# Nanobody replacements against an archaeal LysR family transcriptional regulator

Target sequence: MKLKPKFKLWLEMDGKPIIGEGKADLLMEIYETGSLSAAARNLNISYRHAHEMVSELNERCGMEIIATEVGGASGGGTRLTKKGRKLVESYLAMKDGLENWLESQTI

Starting nanobody, numbered sequentially along the chain: EVKLVESGGGLVQPGGSLRLSCAASGSLLSFAIVGWYRQTPGKQRDLVADITKFELTEYGDSVKGRFTISRDNTKNTVYLQMNSLKPEDTAVYYCYGNTQDDDDYWGQGTQVTVSS

Predicted starting complex, target first:
């Protein structure tokens, strides 16, 4: 029997869950597409669910992690704020570190 | 203390190109975000472009598609390639760094002038 270790990672603030894999995937799709509806489609979740995830993230962080922009030259959209980009990068950096460590282990 | 030093500014004709460089005196990796802002007299500094350690980028709407930000962590340098320059791009360009703890660092600025 060959077992392969896996992990679940989430970051907390003051004992509250802030960001795990699901929210990190959503933030990255928002970054890539500039659109909450496109991000939701790419992740195969409803727009309502994606909107709830964004609202919860902003509320629990006590700051804007995601912002909506009114139309300009390229139209309106949804983007990560500066703090949003820092947050998702903190999660990805930790995830990458854990993945690299696990690949060096034998069970 | 890390210092940021810009170079590459100057005078260029409309439609021309310039490449700005910003050298960090320490490790560029001490910043969560590095990039460029610009300022015209009497106005606030506006984002031109910034980039994270893992190369997530943000561009100002007026420069998207014309400007490209990049970083070279081994040379501790961030670059701004500016193509298809317009008179509206005339400004002082400031190198910018922001730490994980949200401390801001600014360069001295370099003048870019786009004129016939």
């Amino acid at each position: 029997m060959k077992l392969k270790p896996k992990f679940k990672l989430w970051l907390e603030m003051d004992g509250k869950p802030i960001i795990g894999e699901g929210k990190a995937d959503l933030l990255m799709e928002i970054y890539e597409t500039g659109s909450l509806s496109a991000a939701a489609r790419n992740l195969n979740i409803s727009y309502r669910h994606a909107h709830e995830m964004v609202s919860e993230l902003n509320e629990r962080c006590g700051m804007e992690i995601i912002a909506t922009e009114v139309g300009g030259a390229s139209g309106g959209g949804t983007r990560l704020t500066k703090k949003g980009r820092k947050l998702v990068e903190s999660y990805l950096a930790m995830k990458d570190g854990l993945e690299n460590w696990l690949e060096s282990q034998t069970i | 203390e890390v210092k940021l030093v810009e170079s590459g500014g100057g005078l260029v004709q409309p439609g021309g190109s310039l490449r700005l460089s910003c050298a960090a005196s320490g490790s560029l990796l001490s910043f969560a975000i590095v990039g460029w802002y610009r300022q015209t007299p009497g106005k606030q500094r506006d984002l031109v472009a910034d980039i994270t350690k893992f190369e997530l980028t943000e561009y100002g709407d007026s420069v998207k598609g014309r400007f490209t930000i990049s970083r070279d962590n081994t040379k501790n340098t961030v670059y701004l390639q500016m193509n298809s320059l317009k008179p509206e791009d005339t400004a002082v360009y400031y190198c910018y760094g922001n730490t994980q703890d949200d401390d801001d660092y600014w360069g001295q600025g370099t003048q870019v002038t786009v004129s016939s």

All structures and binding effects described here were computed, and none were measured.

## Threonine in place of Ile33

The first candidate had threonine in place of Ile33, a CDR1 residue that lay against the target's Lys82 and Lys86. Due to this replacement, the predicted interaction was severely undermined, and no reliable binding pose emerged. Lysine has a long hydrocarbon stem beneath its charge, and the smaller, more polar threonine probably covered those stems poorly.

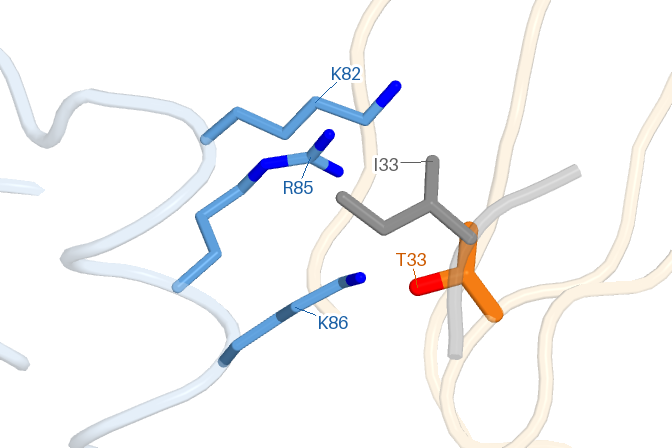
Threonine in place of Ile33 near Lys82, Arg85 and Lys86, with the old side chain gray, the new one orange and target residues blue. Only one of the repeated predictions is pictured each time, with dashes for its possible hydrogen bonds; a bond that most other predictions lack is treated as absent in the text.

## Tyrosine in place of Leu56

Leu56, in CDR2, nestled against the target's Met28, Tyr31 and Arg85. Against the working design, the variant with tyrosine there lost heavily on predicted affinity. It could not be placed on the target with confidence, perhaps because a long, rigid ring did not fit where leucine had.

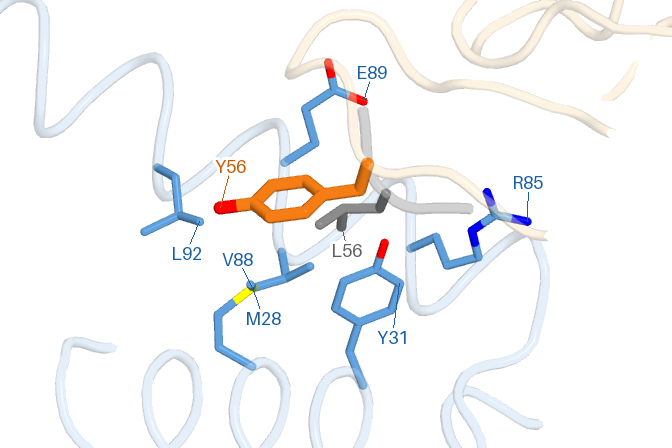
Tyrosine in place of Leu56, with the target's Met28, Tyr31 and Arg85.

## Arginine in place of Thr52, valine in place of Leu56

This candidate combined arginine in place of Thr52, a CDR2 residue hydrogen-bonded to the target's Glu89, with valine in place of Leu56. The expected effect on affinity was strongly detrimental, and the pose was uncertain. Arginine may have crowded the interface, or valine may have fallen short of the target's Met28 and Tyr31.

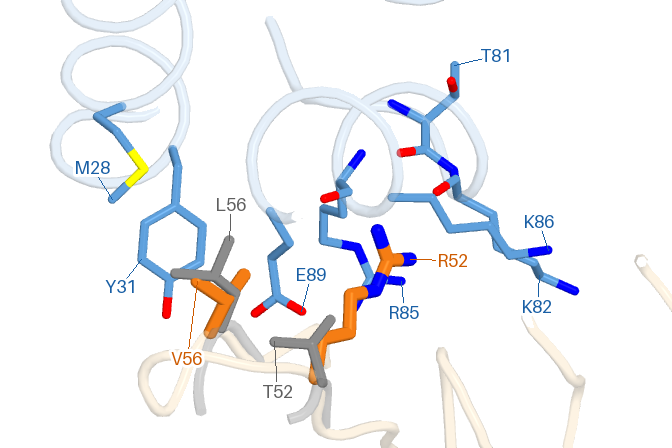
Arginine in place of Thr52 and valine in place of Leu56, laid onto the earlier pose near the target's Met28, Tyr31, Arg85 and Glu89.

## Aspartate in place of Tyr96

Tyr96, at the base of CDR3, formed a hydrogen bond with the target's Lys82. With aspartate in its place, predicted affinity went up, and this candidate became the working design. Asp96 made no lasting contact, so direct bonding did not explain the gain. A negative charge may simply have suited this lysine-rich face of the target.

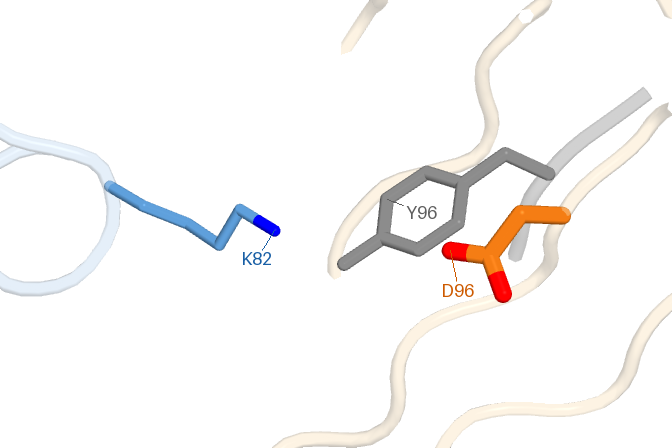
Aspartate in place of Tyr96, with the target's Lys82.

## Arginine in place of Thr52, threonine in place of Gln100

Arginine in place of Thr52, which touched the target's Arg85 and Glu89, came with threonine in place of Gln100, a CDR3 residue hydrogen-bonded to the target's Ser90. If the binder took on both, its engagement was expected to be greatly impaired. No dependable pose was found. Arginine was common to this setback and an earlier one, which cast suspicion on it without clearing Thr100.

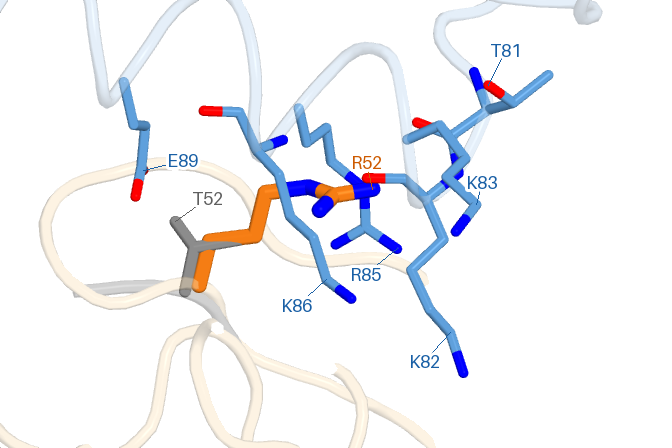
Arginine in place of Thr52, laid onto the earlier pose near the target's Lys82, Arg85, Lys86 and Glu89.

## Arginine in place of Lys53, leucine in place of Phe54

Here CDR2 received arginine in place of Lys53 and leucine in place of Phe54. Both old residues bonded to the target's Glu89 through their backbones, and Phe54 also rested on Glu89, Leu92 and Ala93. Carrying the pair, the modelled complex appeared more stable, and both replacements were kept.

Arg53 only grazed Glu89, while Leu54 retained the backbone bond and packing there but lost Leu92 and Ala93. The aromatic ring was evidently dispensable, although these contacts explained neither the gain nor which replacement supplied it.

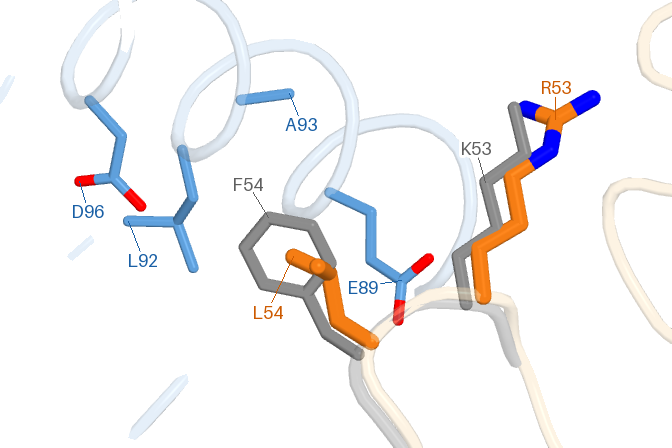
Arginine in place of Lys53 and leucine in place of Phe54, with the target's Glu89, Leu92 and Ala93.

## Leucine in place of Ile33

Ile33, still against the target's Lys82 and Lys86, gave way to its isomer leucine. Due to this replacement, the modelled interaction was undermined. Leu33 touched the same lysines and the binder's Asn98 gained contact with Lys82, but framework Tyr37 lost its hydrogen bond to Lys82. Thr52 also slipped from the target's Arg85, and Leu56 from Glu89. Moving the side chain's branch point probably shifted how the binder sat.

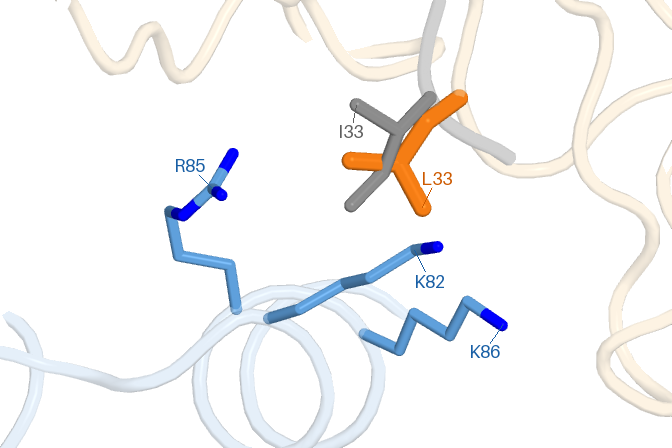
Leucine in place of Ile33, with the target's Lys82, Arg85 and Lys86.

## Lysine in place of Thr52, tyrosine in place of Asp96

This candidate had lysine in place of Thr52, beside the target's Arg85 and Glu89, and tyrosine in place of Asp96, which only brushed Lys82. Against the working design, it lost badly on predicted affinity and had no trustworthy pose. Tyr96 had allowed a pose in the starting design, making Lys52 the likelier cause.

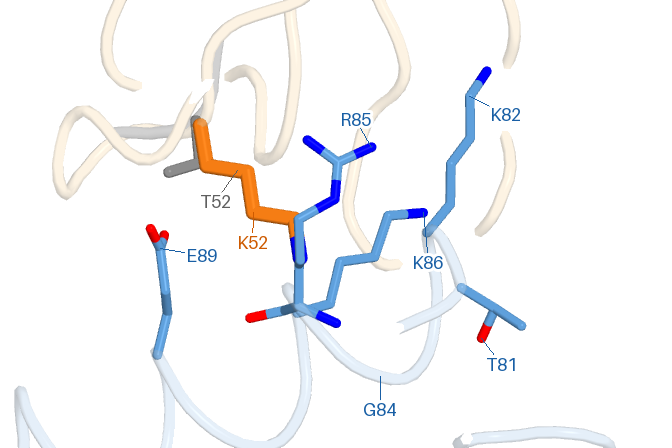
Lysine in place of Thr52, laid onto the earlier pose near the target's Lys82, Arg85, Lys86 and Glu89.

## Leucine in place of Ile33, tyrosine in place of Asp96

Leucine in place of Ile33 was paired with tyrosine in place of Asp96, both positions near the target's Lys82. The computed effect on affinity was detrimental. Tyr96 regained its hydrogen bond to Lys82, but Leu33 no longer reached Lys86. As with leucine alone, the binder's Tyr37 lost Lys82 and Thr52 lost Arg85, suggesting that the restored bond could not offset a poorer fit.

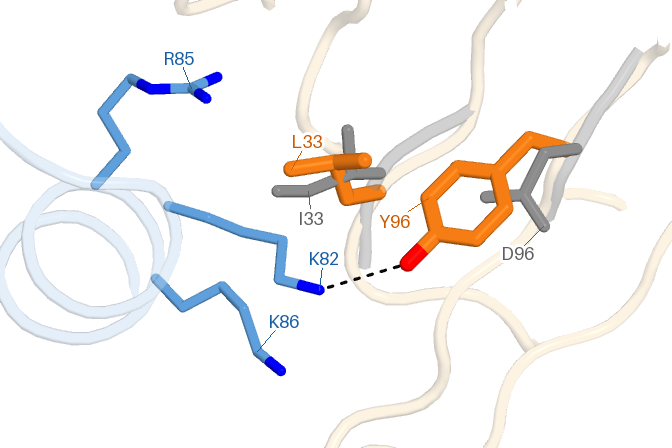
Leucine in place of Ile33 and tyrosine in place of Asp96, with the target's Lys82, Arg85 and Lys86.

## Leucine in place of Ile33 and of Val34

Leucine stood in place of both Ile33, on the target's lysines, and neighboring Val34, which had no stable target contact. Under these replacements, predicted affinity went down sharply. Leu33 touched only Lys82, Leu34 stayed clear of the target, and the binder's Leu56 lost Arg85 and Glu89. The drop exceeded that with Leu33 alone, so extra bulk at 34 may have distorted the binder itself.

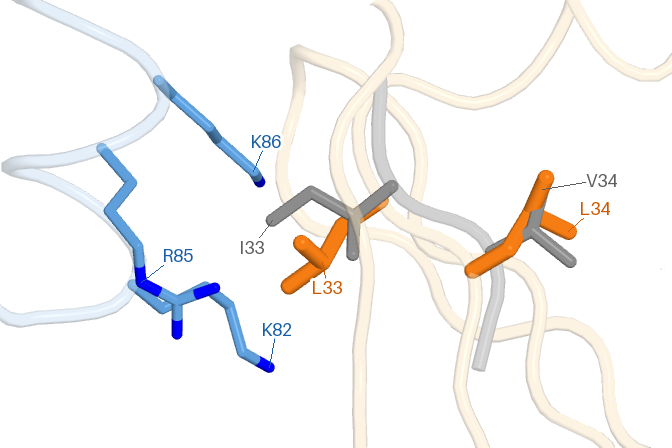
Leucine in place of Ile33 and of Val34, with the target's Lys82, Arg85 and Lys86.

## Glycine in place of Ser30, aspartate in place of Thr99

Glycine in place of Ser30, a CDR1 residue without steady target contact, accompanied aspartate in place of Thr99, whose CDR3 backbone bonded to the target's Lys86. With both, the binder's engagement was expected to be impaired. Asp99 kept the backbone bond and Gly30 made no contact, while the binder's Glu58 came away from Arg85. The cause was unclear, but added negative charge did not guarantee a gain.

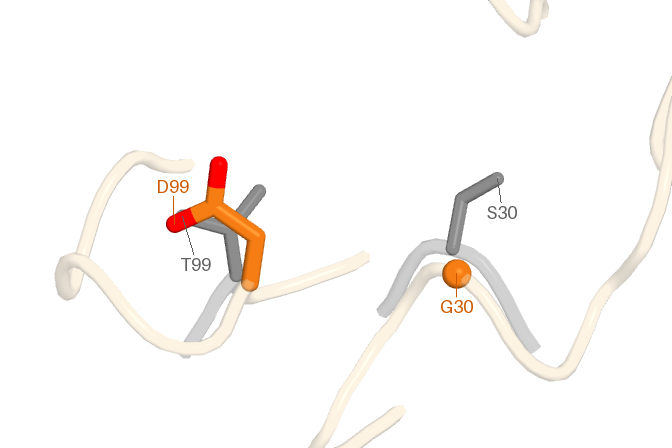
Glycine in place of Ser30 and aspartate in place of Thr99, with no target residue close enough to draw.

## Histidine in place of Arg53, tryptophan in place of Glu58

This CDR2 candidate had histidine in place of Arg53, which skimmed the target's Glu89, and tryptophan in place of Glu58, which leaned on Arg85. Carrying both, the modelled complex appeared far less stable than the working design. His53 made a backbone bond to Glu89 and Trp58 still touched Arg85, while the binder's Leu56 lost Glu89. Such small shifts hardly explained the drop, though tryptophan's bulk may have contributed.

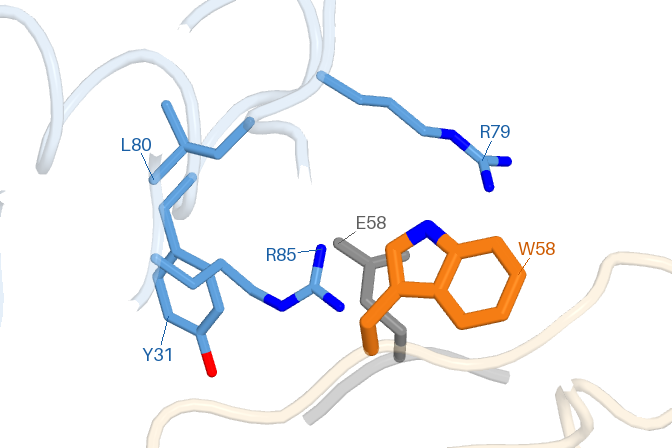
Tryptophan in place of Glu58, with the target's Tyr31, Arg79, Leu80 and Arg85.

## Lysine in place of Arg53, tyrosine in place of Asp96

Two starting residues returned: lysine in place of Arg53 and tyrosine in place of Asp96, which lightly touched the target's Glu89 and Lys82, respectively. Due to these replacements, the predicted interaction was undermined. Lys53 remained marginal, Tyr96 bonded to Lys82 again, and the binder's Glu58 lost Arg85. This fitted the earlier preference for aspartate at 96, although lysine's share was unknown.

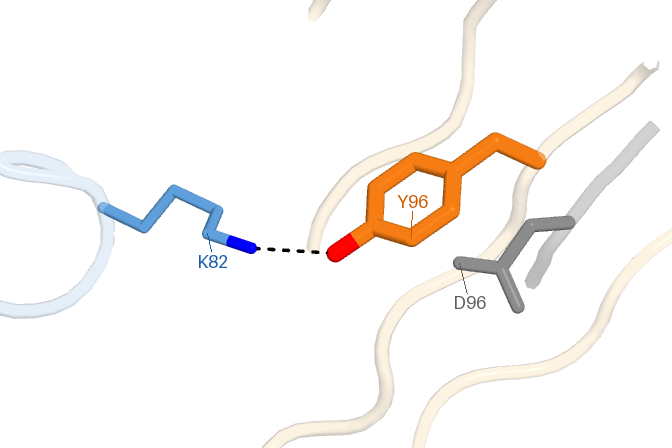
Tyrosine in place of Asp96, with the target's Lys82.

## Threonine in place of Ile51, glycine in place of Glu55

CDR2 took threonine in place of Ile51, which had no persistent target contact, and glycine in place of Glu55, at the fringe of the target's Tyr31 and Glu89. Against the working design, this variant won on predicted affinity and succeeded it.

Thr51 just reached Arg85 and Gly55 stayed peripheral, but the binder's Leu56 gained a backbone hydrogen bond to Arg85 while losing contact with Glu89. Glycine may have eased the loop's turn or removed repulsion from Glu89, though neither replacement was tried alone.

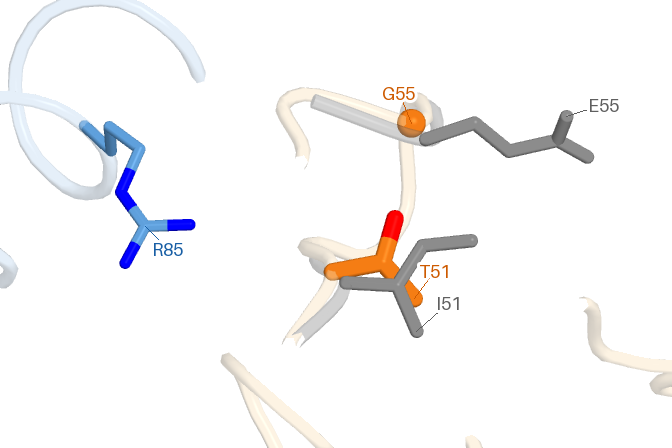
Threonine in place of Ile51 and glycine in place of Glu55, with the target's Arg85.

## Glutamine in place of Ile33

Glutamine was put in place of Ile33, against the target's Lys82 and Lys86. The predicted effect on affinity was strongly detrimental. Gln33 touched both lysines and bonded to the backbone of Lys82, and the binder's Gly55 gained a backbone bond to Tyr31, while Glu58 lost Arg85. The new hydrogen bonds apparently could not make up for isoleucine's nonpolar, branched shape.

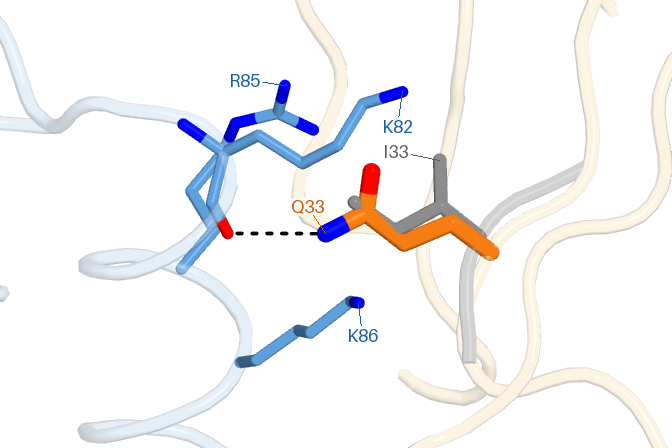
Glutamine in place of Ile33, with the target's Lys82, Arg85 and Lys86.

## Lysine in place of Thr52

Lysine in place of Thr52, which touched the target's Arg85 and hydrogen-bonded to Glu89, was now tried alone. Under this replacement, predicted affinity went down steeply, and no credible pose remained. Although lysine could in principle pair with Glu89, the site probably had no room for a long, positive side chain beside Arg85 and Lys86. That would also fit the arginine results.

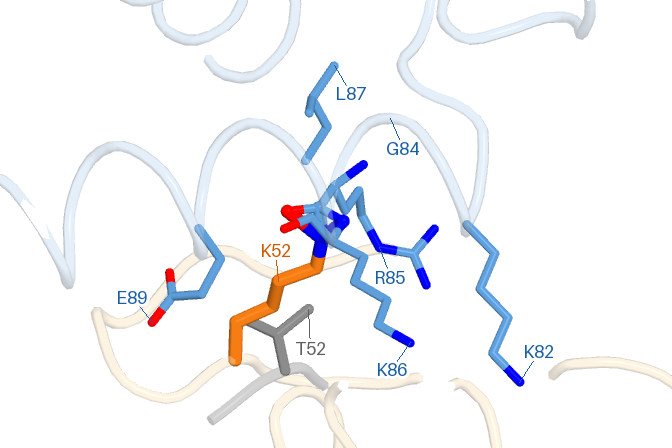
Lysine in place of Thr52, with the target's Arg85, Lys86 and Glu89.

## Isoleucine in place of Leu54

Leu54 lay on the target's Glu89 and bonded to it through the backbone. If the binder took on isoleucine there, its engagement was expected to be preserved, and the working design kept leucine. Ile54 made the same contacts, suggesting that side-chain branching mattered little here.

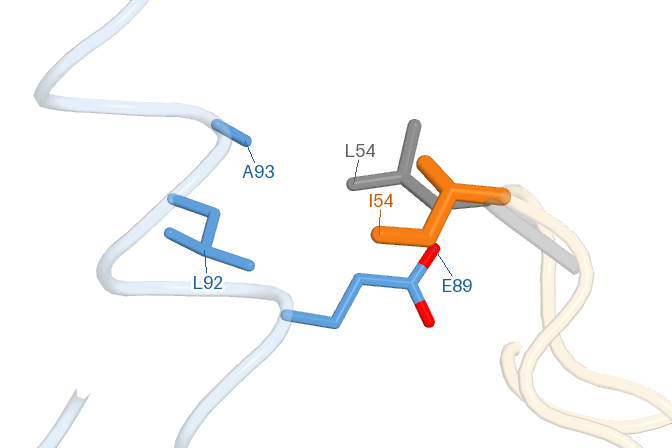
Isoleucine in place of Leu54, with the target's Glu89, Leu92 and Ala93.

## Methionine in place of Glu58

This candidate had methionine in place of Glu58, which rested against the target's Arg85. Carrying it, the modelled complex appeared about as stable as the working design, which stayed unchanged. Met58 touched Arg79 as well as Arg85. A flexible, unbranched side chain seemed sufficient, with or without a charge.

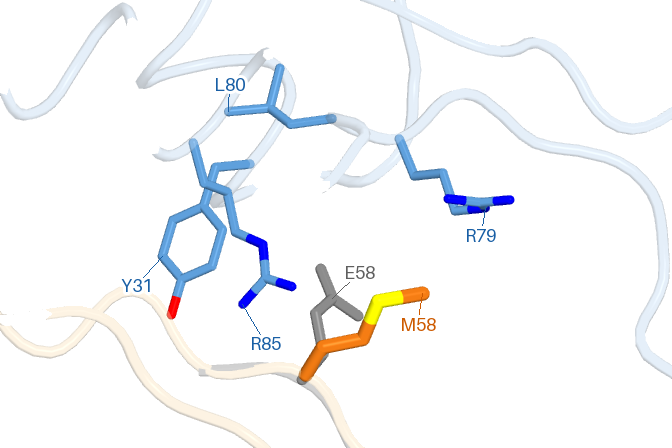
Methionine in place of Glu58, with the target's Arg79 and Arg85.

## Glycine in place of Leu56, isoleucine in place of Asn98

Glycine in place of Leu56, which met the target's Met28, Tyr31 and Arg85, came with isoleucine in place of Asn98, a CDR3 residue hydrogen-bonded to Lys86. Due to these replacements, the predicted interaction was severely undermined, leaving no convincing pose. Glycine removed a hydrophobic anchor and isoleucine lacked asparagine's bonding amide, so either could have been responsible.

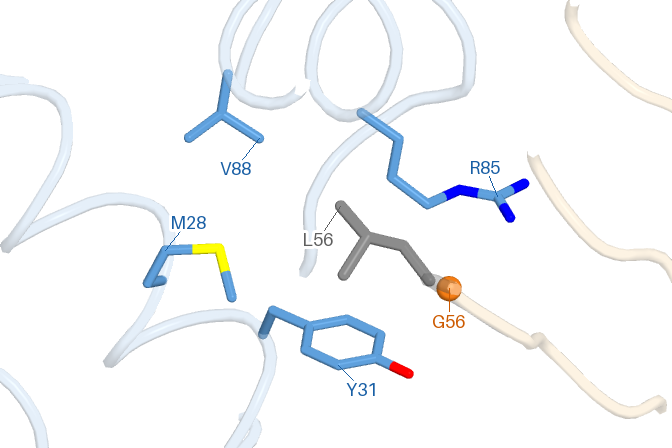
Glycine in place of Leu56, laid onto the earlier pose near the target's Met28, Tyr31, Arg85 and Val88.

## The final design and what the target favored

The best design carried Thr51, Arg53, Leu54, Gly55 and Asp96. It had a confidently modelled interface and was predicted to bind far better than the starting nanobody.

Final sequence: EVKLVESGGGLVQPGGSLRLSCAASGSLLSFAIVGWYRQTPGKQRDLVADTTRLGLTEYGDSVKGRFTISRDNTKNTVYLQMNSLKPEDTAVYYCDGNTQDDDDYWGQGTQVTVSS

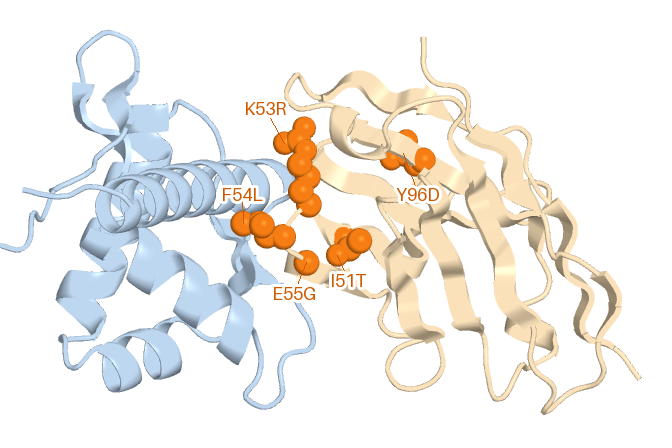
The final complex, with the target pale blue, the binder pale orange and side chains that differ from the start as orange spheres.

The predictions favored a close fit to the target's helical face from Lys82 to Glu89, together with Met28 and Tyr31. The binder positions carrying it were Ile33, nonpolar and branched against the lysine stems; Thr52, small and able to bond to Glu89; and Leu56, a medium-sized hydrophobe against Met28, Tyr31 and Arg85. Around them, the binder's Asp50 formed a salt bridge with Arg85, Asp102 did so with Lys83 and Lys86, and Tyr37 and Asn98 hydrogen-bonded to Lys82 and Lys86, respectively, though none of these was varied alone.

The predictions preferred aspartate to tyrosine at binder position 96, and accepted leucine or isoleucine at 54 and glutamate or methionine at 58. They argued against polar or differently branched residues at 33, extra bulk at 34, long positive side chains at 52, and departures from leucine at 56.